# An antibody Fv against a DUF4318 domain-containing protein

The starting design was an antibody Fv modelled against a DUF4318 domain-containing protein from Eubacteriales.

Target sequence: MFKKAFWVPYDESDTYPTVAKAHQAISKYCEENGYPYSFNGDDEVAINGKLYEIYRGYESGSRGNYGIKCREK

Starting design: VH: QVQLVQSGAEVKKPGSSVKVSCKASGYTFSSYTMSWVRQAPGQGLEWMGRIITSNGFTNYAQKFQGRVTITADKSTSTAYMELSSLRSEDTAVYYCARDLEEIGIFDDLEYWGQGTTVTVSS VL: QSVLTQPPSASGTPGQRVTISCSGSSSVMDGYGVNWYQQLPGTAPKLLIWDNNERPRGVPDRFSGSKSGTSASLAISGLQSEDEADYYCAATDFRTRSLVFGGGIKLTVL

Here is the predicted structure of the unmutated complex.
């Protein structure tokens, strides 16, 4: 099964995303898009019935920008 | 097996509204996101918006914000798109399209309706 | 403004390989993967490639997709007359959550 991933909007791109900041950004994204969600510890979230691993780090192809990415488990 | 059957062609006057239906069959309607895409004569594809059919949440393209309303009726497995304040440039074929994956958040439009021609003329 | 850019047209002869390009900003190209749609005259679009390089069931392997940086490509090998169609790249902008189509490219088979 192919595992898809997507970036979550993160407004503080010059600030490393802590767990709290990542959860806040993911919560905002899900609420704005009407997706049900629940966190399972620091690095896992269920979104719209699917489980995702949370990545916190540099955005792909970015110089110095941080991002938050959800990858299907 | 999956089918999306749209309502028939419409001829409308400027300033009026049109509501296009998209009846789904062959799958669990509430498990998939539905998008609406239009195409003016001789022009490219233009995404209008999507609806999460299970809970009714919508996202609209900025161009159509304020004029488009997308709804879903789970009891009849039917999605609707209503476009108000019609102008001649709204003349187009309107498509409904279902996402590839169950409960997906990715816009991979695998199944398309046959299209509904809407003509806006005075 | 996130816009996917495609050349307006391309051509080839039967049996040749043709590559069709698509480019856009990182918020469009890096978010949800790039899809390709084929539209034969008078028909609804058909999903040809999803997530940069995946083929749905029934799509021949002579169609292939790839992505490098902010550029995506659709390659058609062994070109056939029935490949004459309009081709659209598409991607979702992860900042606005809007699905964006490229302007389309008309492929002529001579």
């Amino acid at each position: 099964m192919f595992k898809k991933a997507f970036w979550v909007p993160y407004d503080e791109s010059d600030t490393y995303p802590t767990v709290a900041k990542a959860h806040q950004a993911i919560s905002k994204y899900c609420e704005e898009n009407g997706y049900p969600y629940s966190f399972n510890g620091d690095d896992e979230v269920a979104i719209n019935g699917k489980l995702y691993e949370i990545y916190r780090g540099y955005e792909s192809g970015s110089r110095g920008n941080y991002g938050i990415k959800c990858r299907e488990k | 097996q999956v089918q999306l059957v749209q309502s028939g062609a419409e001829v409308k006057k400027p300033g009026s509204s049109v509501k296009v239906s998209c009846k789904a069959s062959g799958y669990t309607f509430s498990s998939y996101t539905m998008s609406w895409v239009r195409q003016a004569p001789g022009q490219g594809l233009e995404w209008m918006g999507r609806i999460i059919t299970s809970n009714g949440f919508t996202n609209y393209a900025q161009k159509f914000q304020g004029r488009v309303t997308i709804t879903a009726d789970k009891s009849t497995s039917t999605a609707y798109m209503e476009l108000s304040s019609l102008r001649s440039e709204d003349t187009a074929v309107y498509y409904c399209a279902r996402d590839l994956e169950e409960i997906g958040i990715f816009d991979d439009l695998e199944y398309w309706g046959q299209g509904t021609t809407v003509t806006v003329s005075s | 403004q996130s816009v996917l850019t495609q050349p307006p047209s391309a051509s080839g002869t039967p049996g040749q390989r043709v590559t069709i390009s698509c480019s856009g900003s990182s918020s469009v190209m890096d978010g949800y993967g790039v899809n390709w749609y084929q539209q034969l005259p008078g028909t609804a679009p058909k999903l040809l490639i999803w997530d940069n390089n995946e083929r749905p069931r029934g799509v021949p392997d002579r169609f292939s997709g790839s992505k490098s940086g902010t550029s995506a490509s659709l390659a058609i090998s062994g070109l056939q007359s029935e490949d004459e169609a309009d081709y659209y790249c598409a991607a979702t902008d992860f900042r606005t959550r809007s699905l964006v189509f490229g302007g389309g490219i008309k492929l002529t088979v001579l």

Numbering is sequential along each chain; H: and L: mark the binder's heavy and light chains, and unprefixed residues are the target's. CDR-H3 lay across the strand bearing Ala5 and Phe6, with H:Ile105 and H:Phe106 flanked by salt bridges from H:Glu101 to Lys50 and H:Asp108 to Lys4. CDR-H2 covered Asn33 to Tyr35, where a helix gives way to a loop, while the light chain reached both that helix and the N-terminal segment. All structures and outcomes were computed rather than measured. Each trial mutated the best design so far, called the template.

## 1. L:G31L/L:Y32D

In CDR-L1, L:Gly31 grazed Ala5, Phe6 and Trp7, while L:Tyr32 lay against Phe6 and hydrogen-bonded to Tyr29. With leucine and aspartate in their places, predicted binding appeared diminished. No reliable pose emerged, but aspartate may have been a poor neighbour for these aromatic rings, or leucine too bulky.

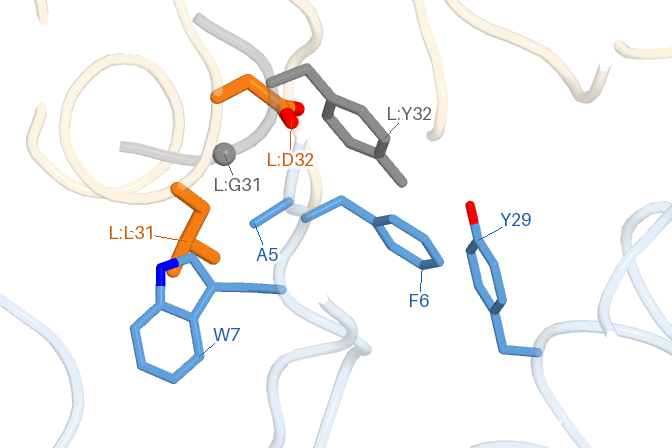
L:G31L/L:Y32D laid onto the template's pose, with old side chains gray, new ones orange, and target Ala5, Phe6, Trp7 and Tyr29 blue. These views use one predicted model apiece and draw its polar contacts as dashes; the discussion ignores those that don't recur across predictions.

## 2. H:F106S/L:D30N

H:Phe106 covered Lys4, Ala5 and Phe6, whereas L:Asp30 only brushed Trp7. The pair was predicted to be affinity-reducing. The variant's placement was uncertain, although serine would plausibly leave bare much of the surface the ring had buried.

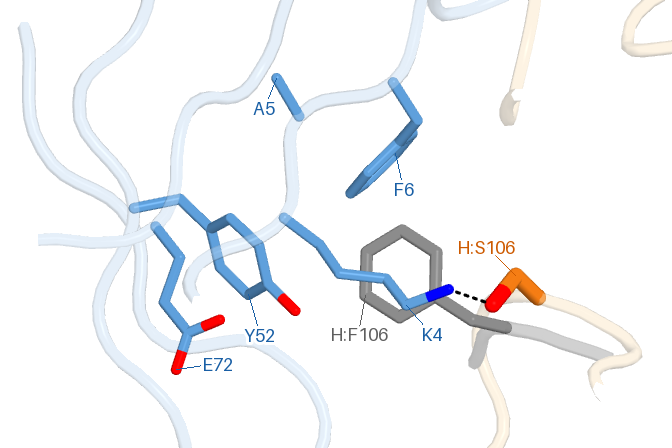
H:F106S beside Lys4, Ala5 and Phe6.

## 3. H:N55Y/L:R97P

H:Asn55 hydrogen-bonded to the Gly34 backbone, and L:Arg97 in CDR-L3 to Tyr29 and Tyr35. When tyrosine and proline entered the template, modelled binding declined. New contacts could not be assigned, but both mutations replaced hydrogen-bonding side chains, and either could have been responsible.

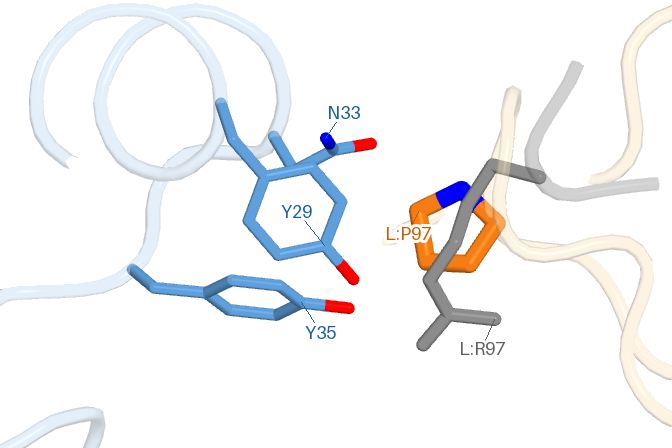
L:R97P beside Tyr29, Asn33 and Tyr35.

## 4. H:F57D/H:I103L

H:Phe57 in CDR-H2 rested on Asn33 and Gly34, and H:Ile103 in CDR-H3 on Asn48. In the presence of both mutations, computed binding appeared weaker, with no dependable pose. Glycine exposes backbone on which a ring can lie, and aspartate may have covered it poorly, though the two effects were not separated.

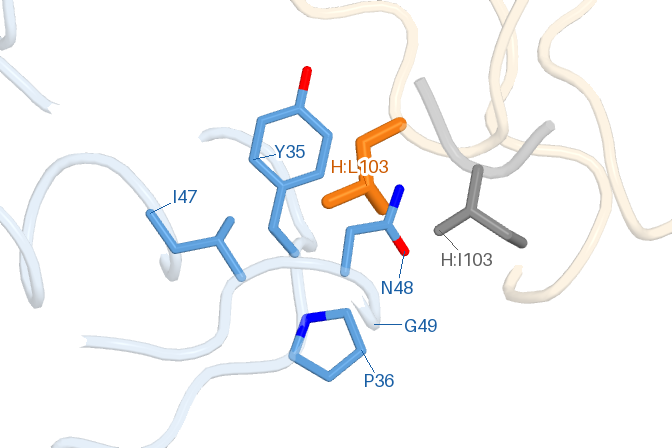
H:I103L laid onto the template's pose near Ile47, Asn48 and Gly49.

## 5. H:I52Y/H:I103E/H:I105L/H:F106L

H:Ile52 touched Tyr35, H:Ile103 met Asn48, H:Ile105 bridged Phe6 and Tyr35, and H:Phe106 spanned Lys4 to Phe6. The prediction classed the set as affinity-reducing and left its orientation unsettled. Reshaping four nonpolar contacts, one with a charge, probably disturbed the fit.

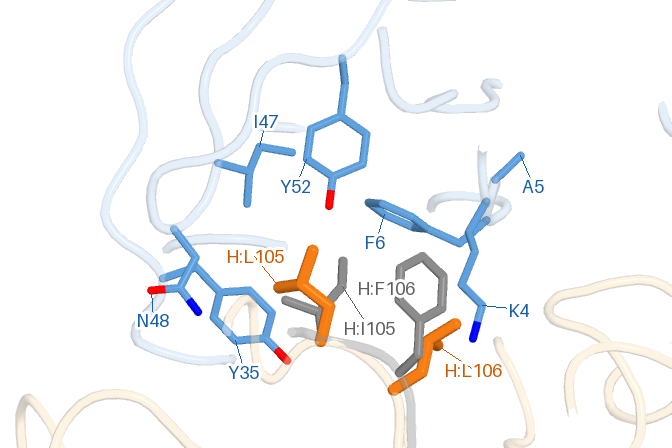
H:I105L/H:F106L laid onto the template's pose near Lys4, Phe6 and Tyr35.

## 6. H:E101R/H:F106W

H:Glu101 paired with Lys50 but lay near the like-charged Glu72, while H:Phe106 sat on Lys4, Ala5 and Phe6. When arginine and tryptophan were introduced, predicted binding fell. Without a trustworthy pose, the forfeited salt bridge and the larger ring both remained possible causes.

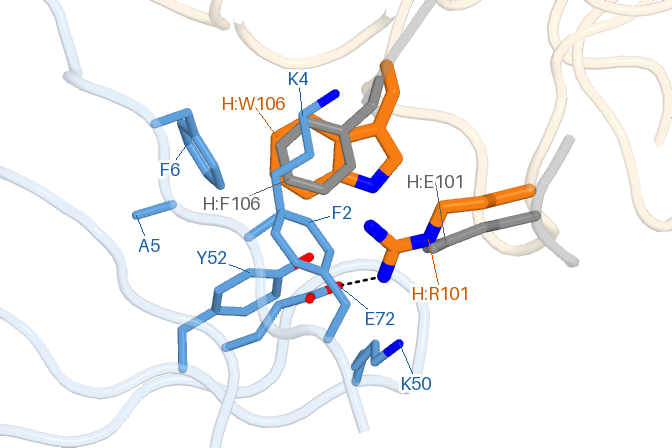
H:E101R/H:F106W with Lys4, Phe6, Lys50 and Glu72.

## 7. H:N55H/L:R95H

H:Asn55 bonded to the Gly34 backbone, and L:Arg95 in CDR-L3 scarcely reached Pro9. With histidine at both sites, modelled binding appeared diminished, and the starting design remained the template. The complex was too uncertain for its contacts to explain why.

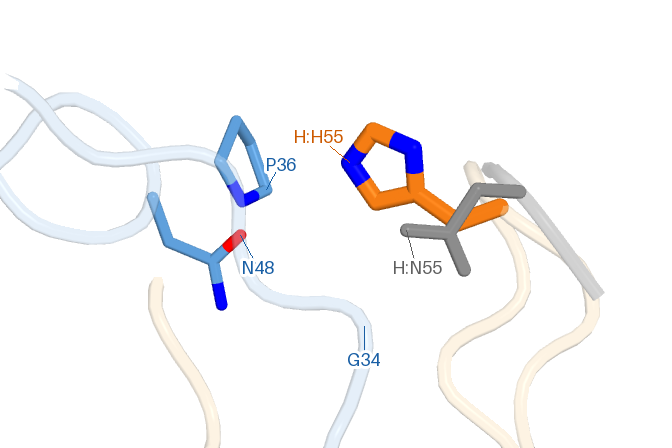
H:N55H beside Gly34, Pro36 and Asn48.

## 8. H:I103L/L:R97P

H:Ile103 leaned on Asn48; L:Arg97 bonded to Tyr29 and Tyr35 and lay against Asn33. This combination was predicted to be strongly affinity-enhancing and became the template.

H:Leu103 made a backbone hydrogen bond to Asn48 and settled against Gly49 and Lys50. L:Pro97 merely grazed Asn33, but H:Arg50 gained hydrogen bonds to that residue's side chain and backbone, and H:Ile52 reached Gly34. Leucine branches farther from the backbone than isoleucine, which, with the room left by arginine, may have let the heavy chain seat better. Both mutations had appeared in losing pairs, suggesting that their partners mattered.

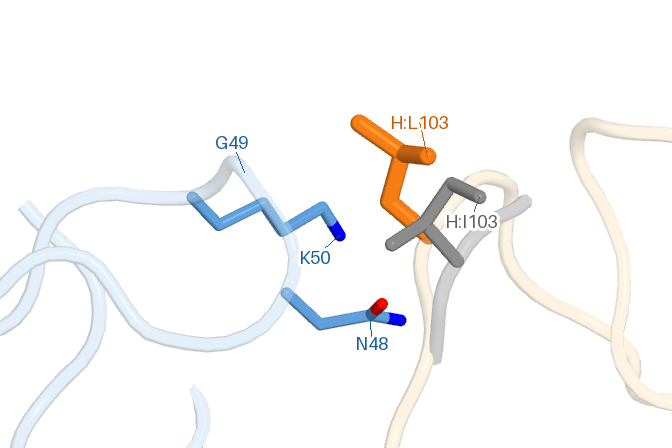
H:I103L beside Asn48, Gly49 and Lys50.

## 9. H:N59D/L:D30G

H:Asn59 in CDR-H2 hydrogen-bonded to the Glu32 backbone, and L:Asp30 skimmed Trp7. When both were mutated, computed binding declined sharply, leaving no reliable pose. Aspartate lacks asparagine's donor group and would face an acidic residue, a plausible penalty, although glycine might also have loosened CDR-L1.

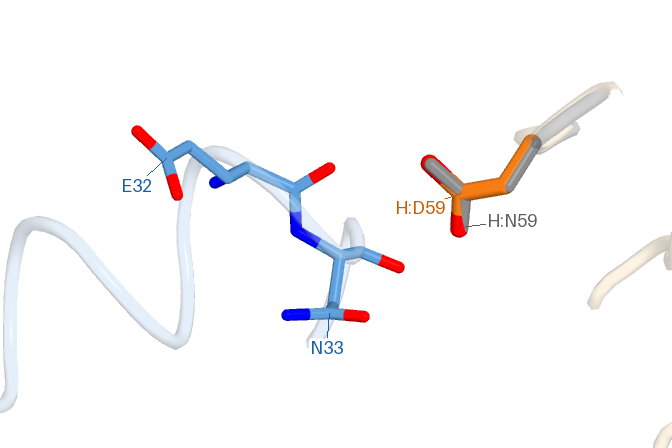
H:N59D laid onto the template's pose near Glu32 and Asn33.

## 10. H:R50H/H:I52L/L:Y32Q/L:P97R

H:Arg50 bonded to Asn33, which L:Pro97 brushed; H:Ile52 covered Gly34 and Tyr35; and L:Tyr32 engaged Phe6 and Tyr29. In the presence of all four mutations, predicted binding appeared enhanced, and they were carried forward.

The restored L:Arg97 now formed a salt bridge with Glu32. H:Leu52 kept its predecessor's contacts, while H:His50 and L:Gln32 only grazed Tyr35 and Phe6, respectively. H:Asn59 lost its bond to Glu32, but L:Gly31 gained a backbone-to-backbone hydrogen bond with Trp7, and L:Asp30 reached Ser62 and Arg63. The light chain's new interactions may have outweighed the bonds surrendered.

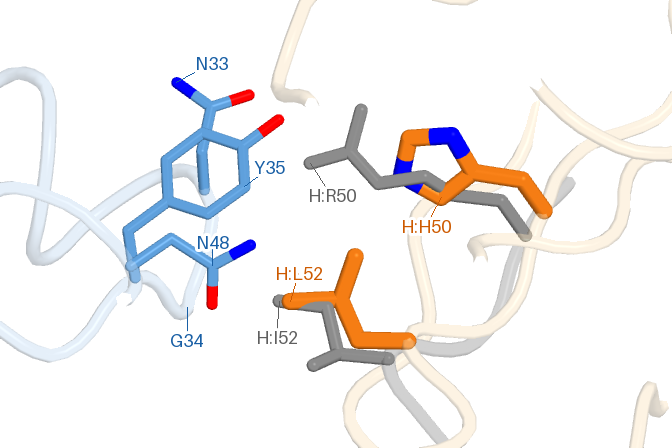
H:R50H/H:I52L beside Asn33, Gly34 and Tyr35.

## 11. H:F106P/L:W50Y

H:Phe106 lay on Lys4 and Phe6, and the framework residue L:Trp50 on Phe2 and Lys4. The pair was computed to be strongly affinity-reducing and could not be placed with confidence. Both mutations shrank side chains around Lys4, and proline may also have distorted CDR-H3.

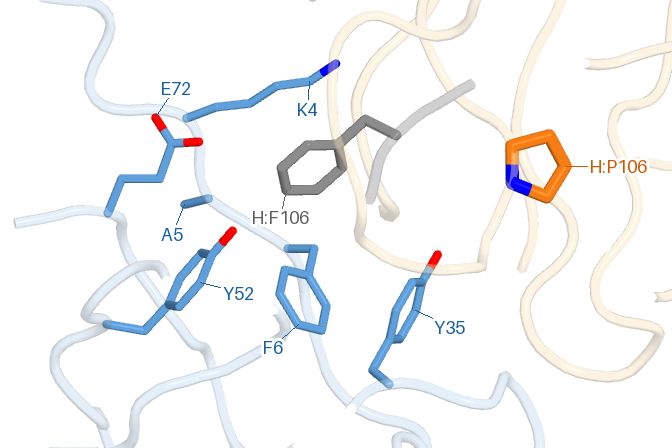
H:F106P laid onto the template's pose near Lys4, Ala5 and Phe6.

## 12. H:L103I/H:I105L

H:Leu103 held the loop from Asn48 to Lys50, while H:Ile105 nestled among Phe6, Tyr35, Ile47, Asn48 and Tyr52. When the two isomers were exchanged, predicted binding dropped steeply.

H:Ile103 touched only Asn48, without the backbone hydrogen bond. H:Leu105 kept the same neighbours and added a backbone bond to Tyr35. Elsewhere, H:Leu52 lost Gly34 and L:Asp30 its bond to Ser62. The contacts pointed toward H:L103I without isolating it; because size and charge were unchanged, side-chain shape probably mattered.

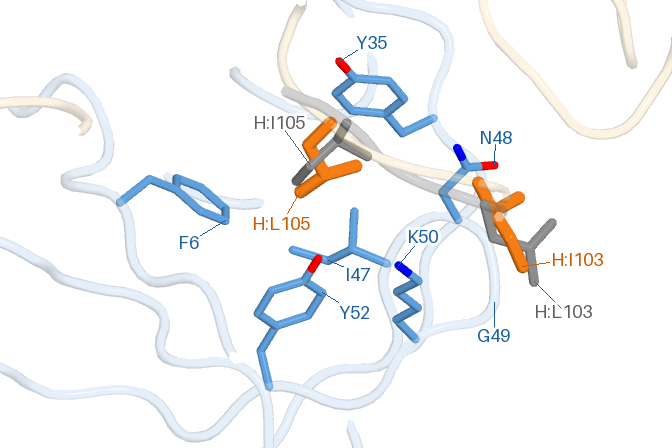
H:L103I/H:I105L with Phe6, Tyr35, Asn48 and Lys50.

## 13. L:D30I/L:W50R

L:Asp30 hydrogen-bonded to Ser62 and touched Arg63, and L:Trp50 rested on Phe2 and Lys4. With isoleucine and arginine present, modelled binding appeared enhanced, and this variant became the template.

L:Ile30 made only glancing contact with Trp7 and Glu59, and L:Arg50 lay against Lys4 despite their like charges. L:Gln32 gained firmer contact with Phe6, which may have helped, but the contacts did not readily explain the improvement.

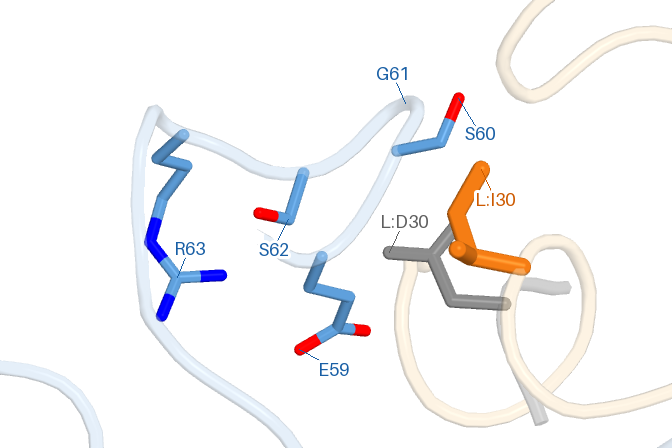
L:D30I beside Glu59, Ser62 and Arg63.

## 14. H:N55L/L:D51E

H:Asn55 still bonded to the Gly34 backbone, and L:Asp51 in CDR-L2 abutted Lys4. The prediction marked this pair as strongly affinity-reducing and gave no dependable pose. Leucine's side chain cannot hydrogen-bond, and the longer glutamate may have fitted poorly beside Lys4, but neither cause was established.

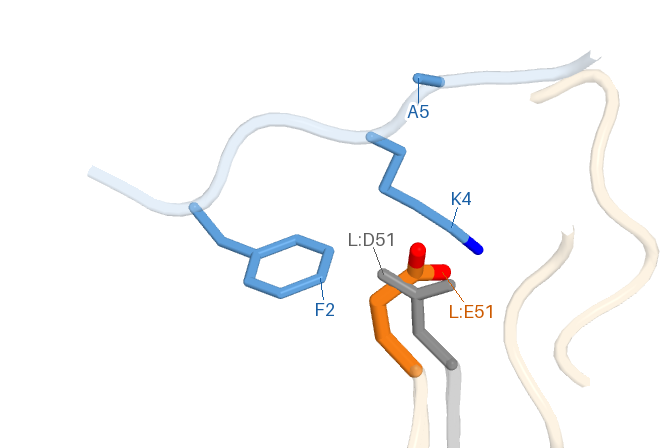
L:D51E beside Phe2, Lys4 and Ala5.

## 15. H:N55F/L:G31P

H:Asn55 and L:Gly31 hydrogen-bonded to the target backbone at Gly34 and Trp7, respectively. When phenylalanine and proline were introduced, predicted binding held about steady, and the template was retained.

H:Phe55 lay on Pro36, and L:Pro31 preserved the Trp7 bond, presumably through its carbonyl. H:Leu100 and L:Arg50 reached Met1 and L:Arg95 formed a salt bridge with Asp11, while L:Gln32 lost its packing against Phe6. Gains and losses apparently balanced, suggesting that the Gly34 bond was replaceable.

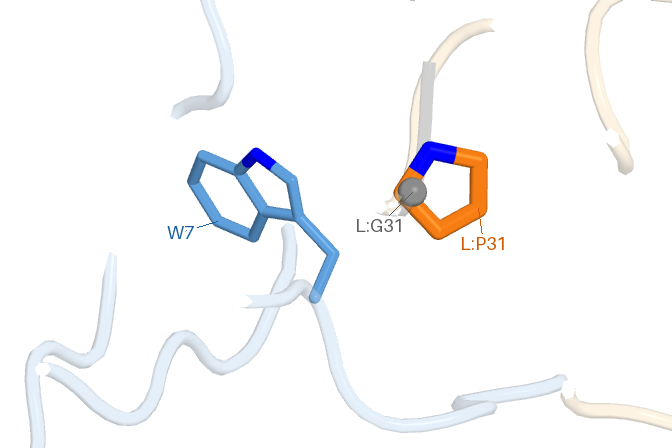
L:G31P beside Trp7.

## 16. H:L52N/L:R50Y

H:Leu52 covered Gly34 and Tyr35, and L:Arg50 lay along Lys4. In the presence of these mutations, computed binding appeared diminished.

H:Asn52 only brushed Gly34 and Asn48, and L:Tyr50 scarcely met Lys4. H:Phe57 gained contact with Glu32 and H:Glu101 a salt bridge with Lys4, but H:Ile105 lost the backbone bond to Tyr35 that it made in this template. A looser hold on Tyr35 plausibly contributed.

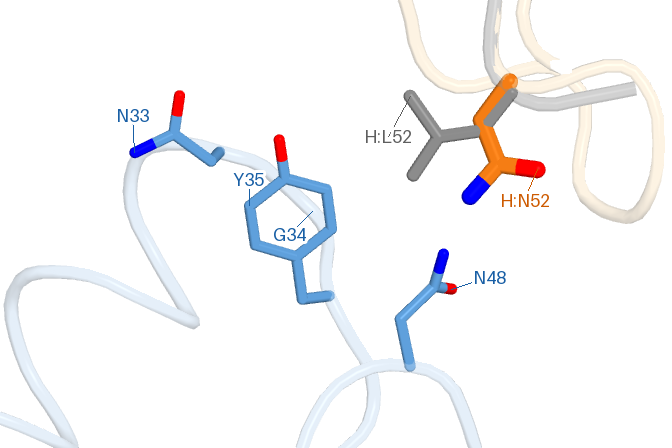
H:L52N beside Gly34, Tyr35 and Asn48.

## 17. H:L52Q/H:F57T/H:L103Q/L:G31Y

H:Leu52 and H:Phe57 together covered Asn33 to Tyr35, H:Leu103 held Asn48 to Lys50, and L:Gly31 bonded to Trp7. The set was predicted to be strongly affinity-reducing.

H:Gln52 kept Tyr35 and bonded to the Asn33 backbone, which H:Asn59 released, while H:Thr57 hardly reached the target. H:Gln103 retained Asn48 but gave up Gly49 and Lys50, and H:Ile105 lost Tyr52. L:Tyr31 kept the Trp7 bond and added one to Glu59, and L:Arg50 reached Phe2. These additions apparently could not repay the lost heavy-chain packing.

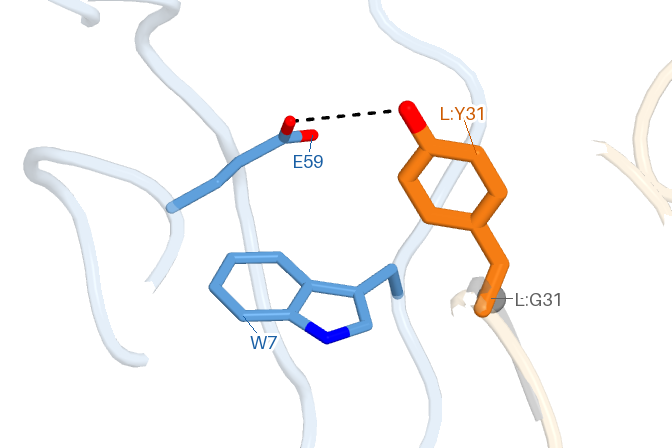
L:G31Y beside Trp7 and Glu59.

## 18. H:I105S/L:R50Q

H:Ile105 sat among Phe6, Tyr35, Ile47, Asn48 and Tyr52, and L:Arg50 touched Lys4. When serine and glutamine entered the template, modelled binding declined greatly. No reliable pose remained; small, polar serine probably left a largely hydrophobic site unfilled, though glutamine may have contributed.

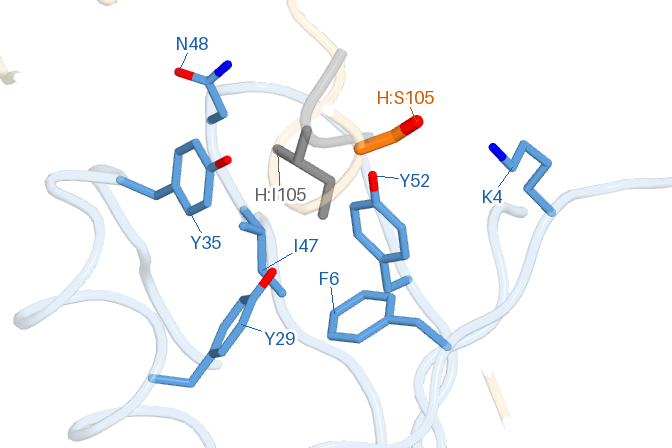
H:I105S laid onto the template's pose among Phe6, Tyr35, Ile47 and Tyr52.

## The best design and what the target favored

The variant from trial 13 ranked highest, with predicted binding far better than the start and an interface modelled with moderate confidence. Its net mutations were H:R50H/H:I52L/H:I103L/L:D30I/L:Y32Q/L:W50R.

Final design: VH: QVQLVQSGAEVKKPGSSVKVSCKASGYTFSSYTMSWVRQAPGQGLEWMGHILTSNGFTNYAQKFQGRVTITADKSTSTAYMELSSLRSEDTAVYYCARDLEELGIFDDLEYWGQGTTVTVSS VL: QSVLTQPPSASGTPGQRVTISCSGSSSVMIGQGVNWYQQLPGTAPKLLIRDNNERPRGVPDRFSGSKSGTSASLAISGLQSEDEADYYCAATDFRTRSLVFGGGIKLTVL

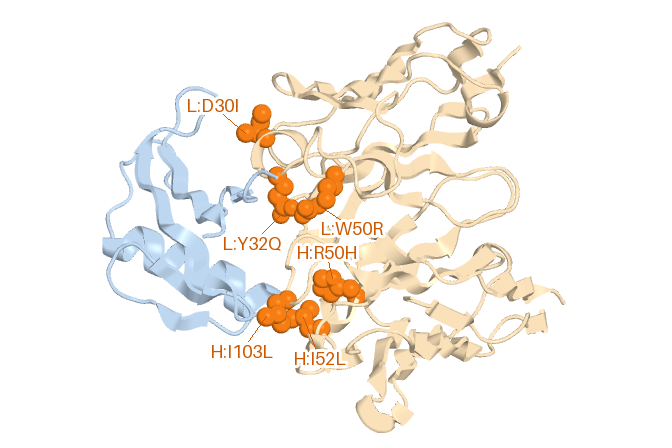
The final complex, with the target pale blue, the binder pale orange and side chains that differ from the start as orange spheres.

Every trial combined mutations, so preferences at single positions remained inferences. The predictions favored a precisely shaped, nonpolar CDR-H3: H:Ile105 among Phe6, Tyr35, Ile47 and Tyr52, H:Phe106 over Lys4 and Phe6, and H:Leu103 against Gly49 and Lys50. Beside it, they favored aliphatic H:Leu52 and aromatic H:Phe57 covering Asn33 to Tyr35.

Around this core, the favored design paired H:Glu101 with Lys50, H:Asp108 with Lys4 and L:Arg97 with Glu32, while H:Asn55, H:Asn59 and L:Gly31 hydrogen-bonded to the target backbone. The rim allowed some latitude, as H:N55F/L:G31P showed. The predictions disfavored variants that made the core side chains smaller or polar, exchanged the leucine and isoleucine at H:103 and H:105, reversed the charge facing Lys50, or placed an acid beside Glu32.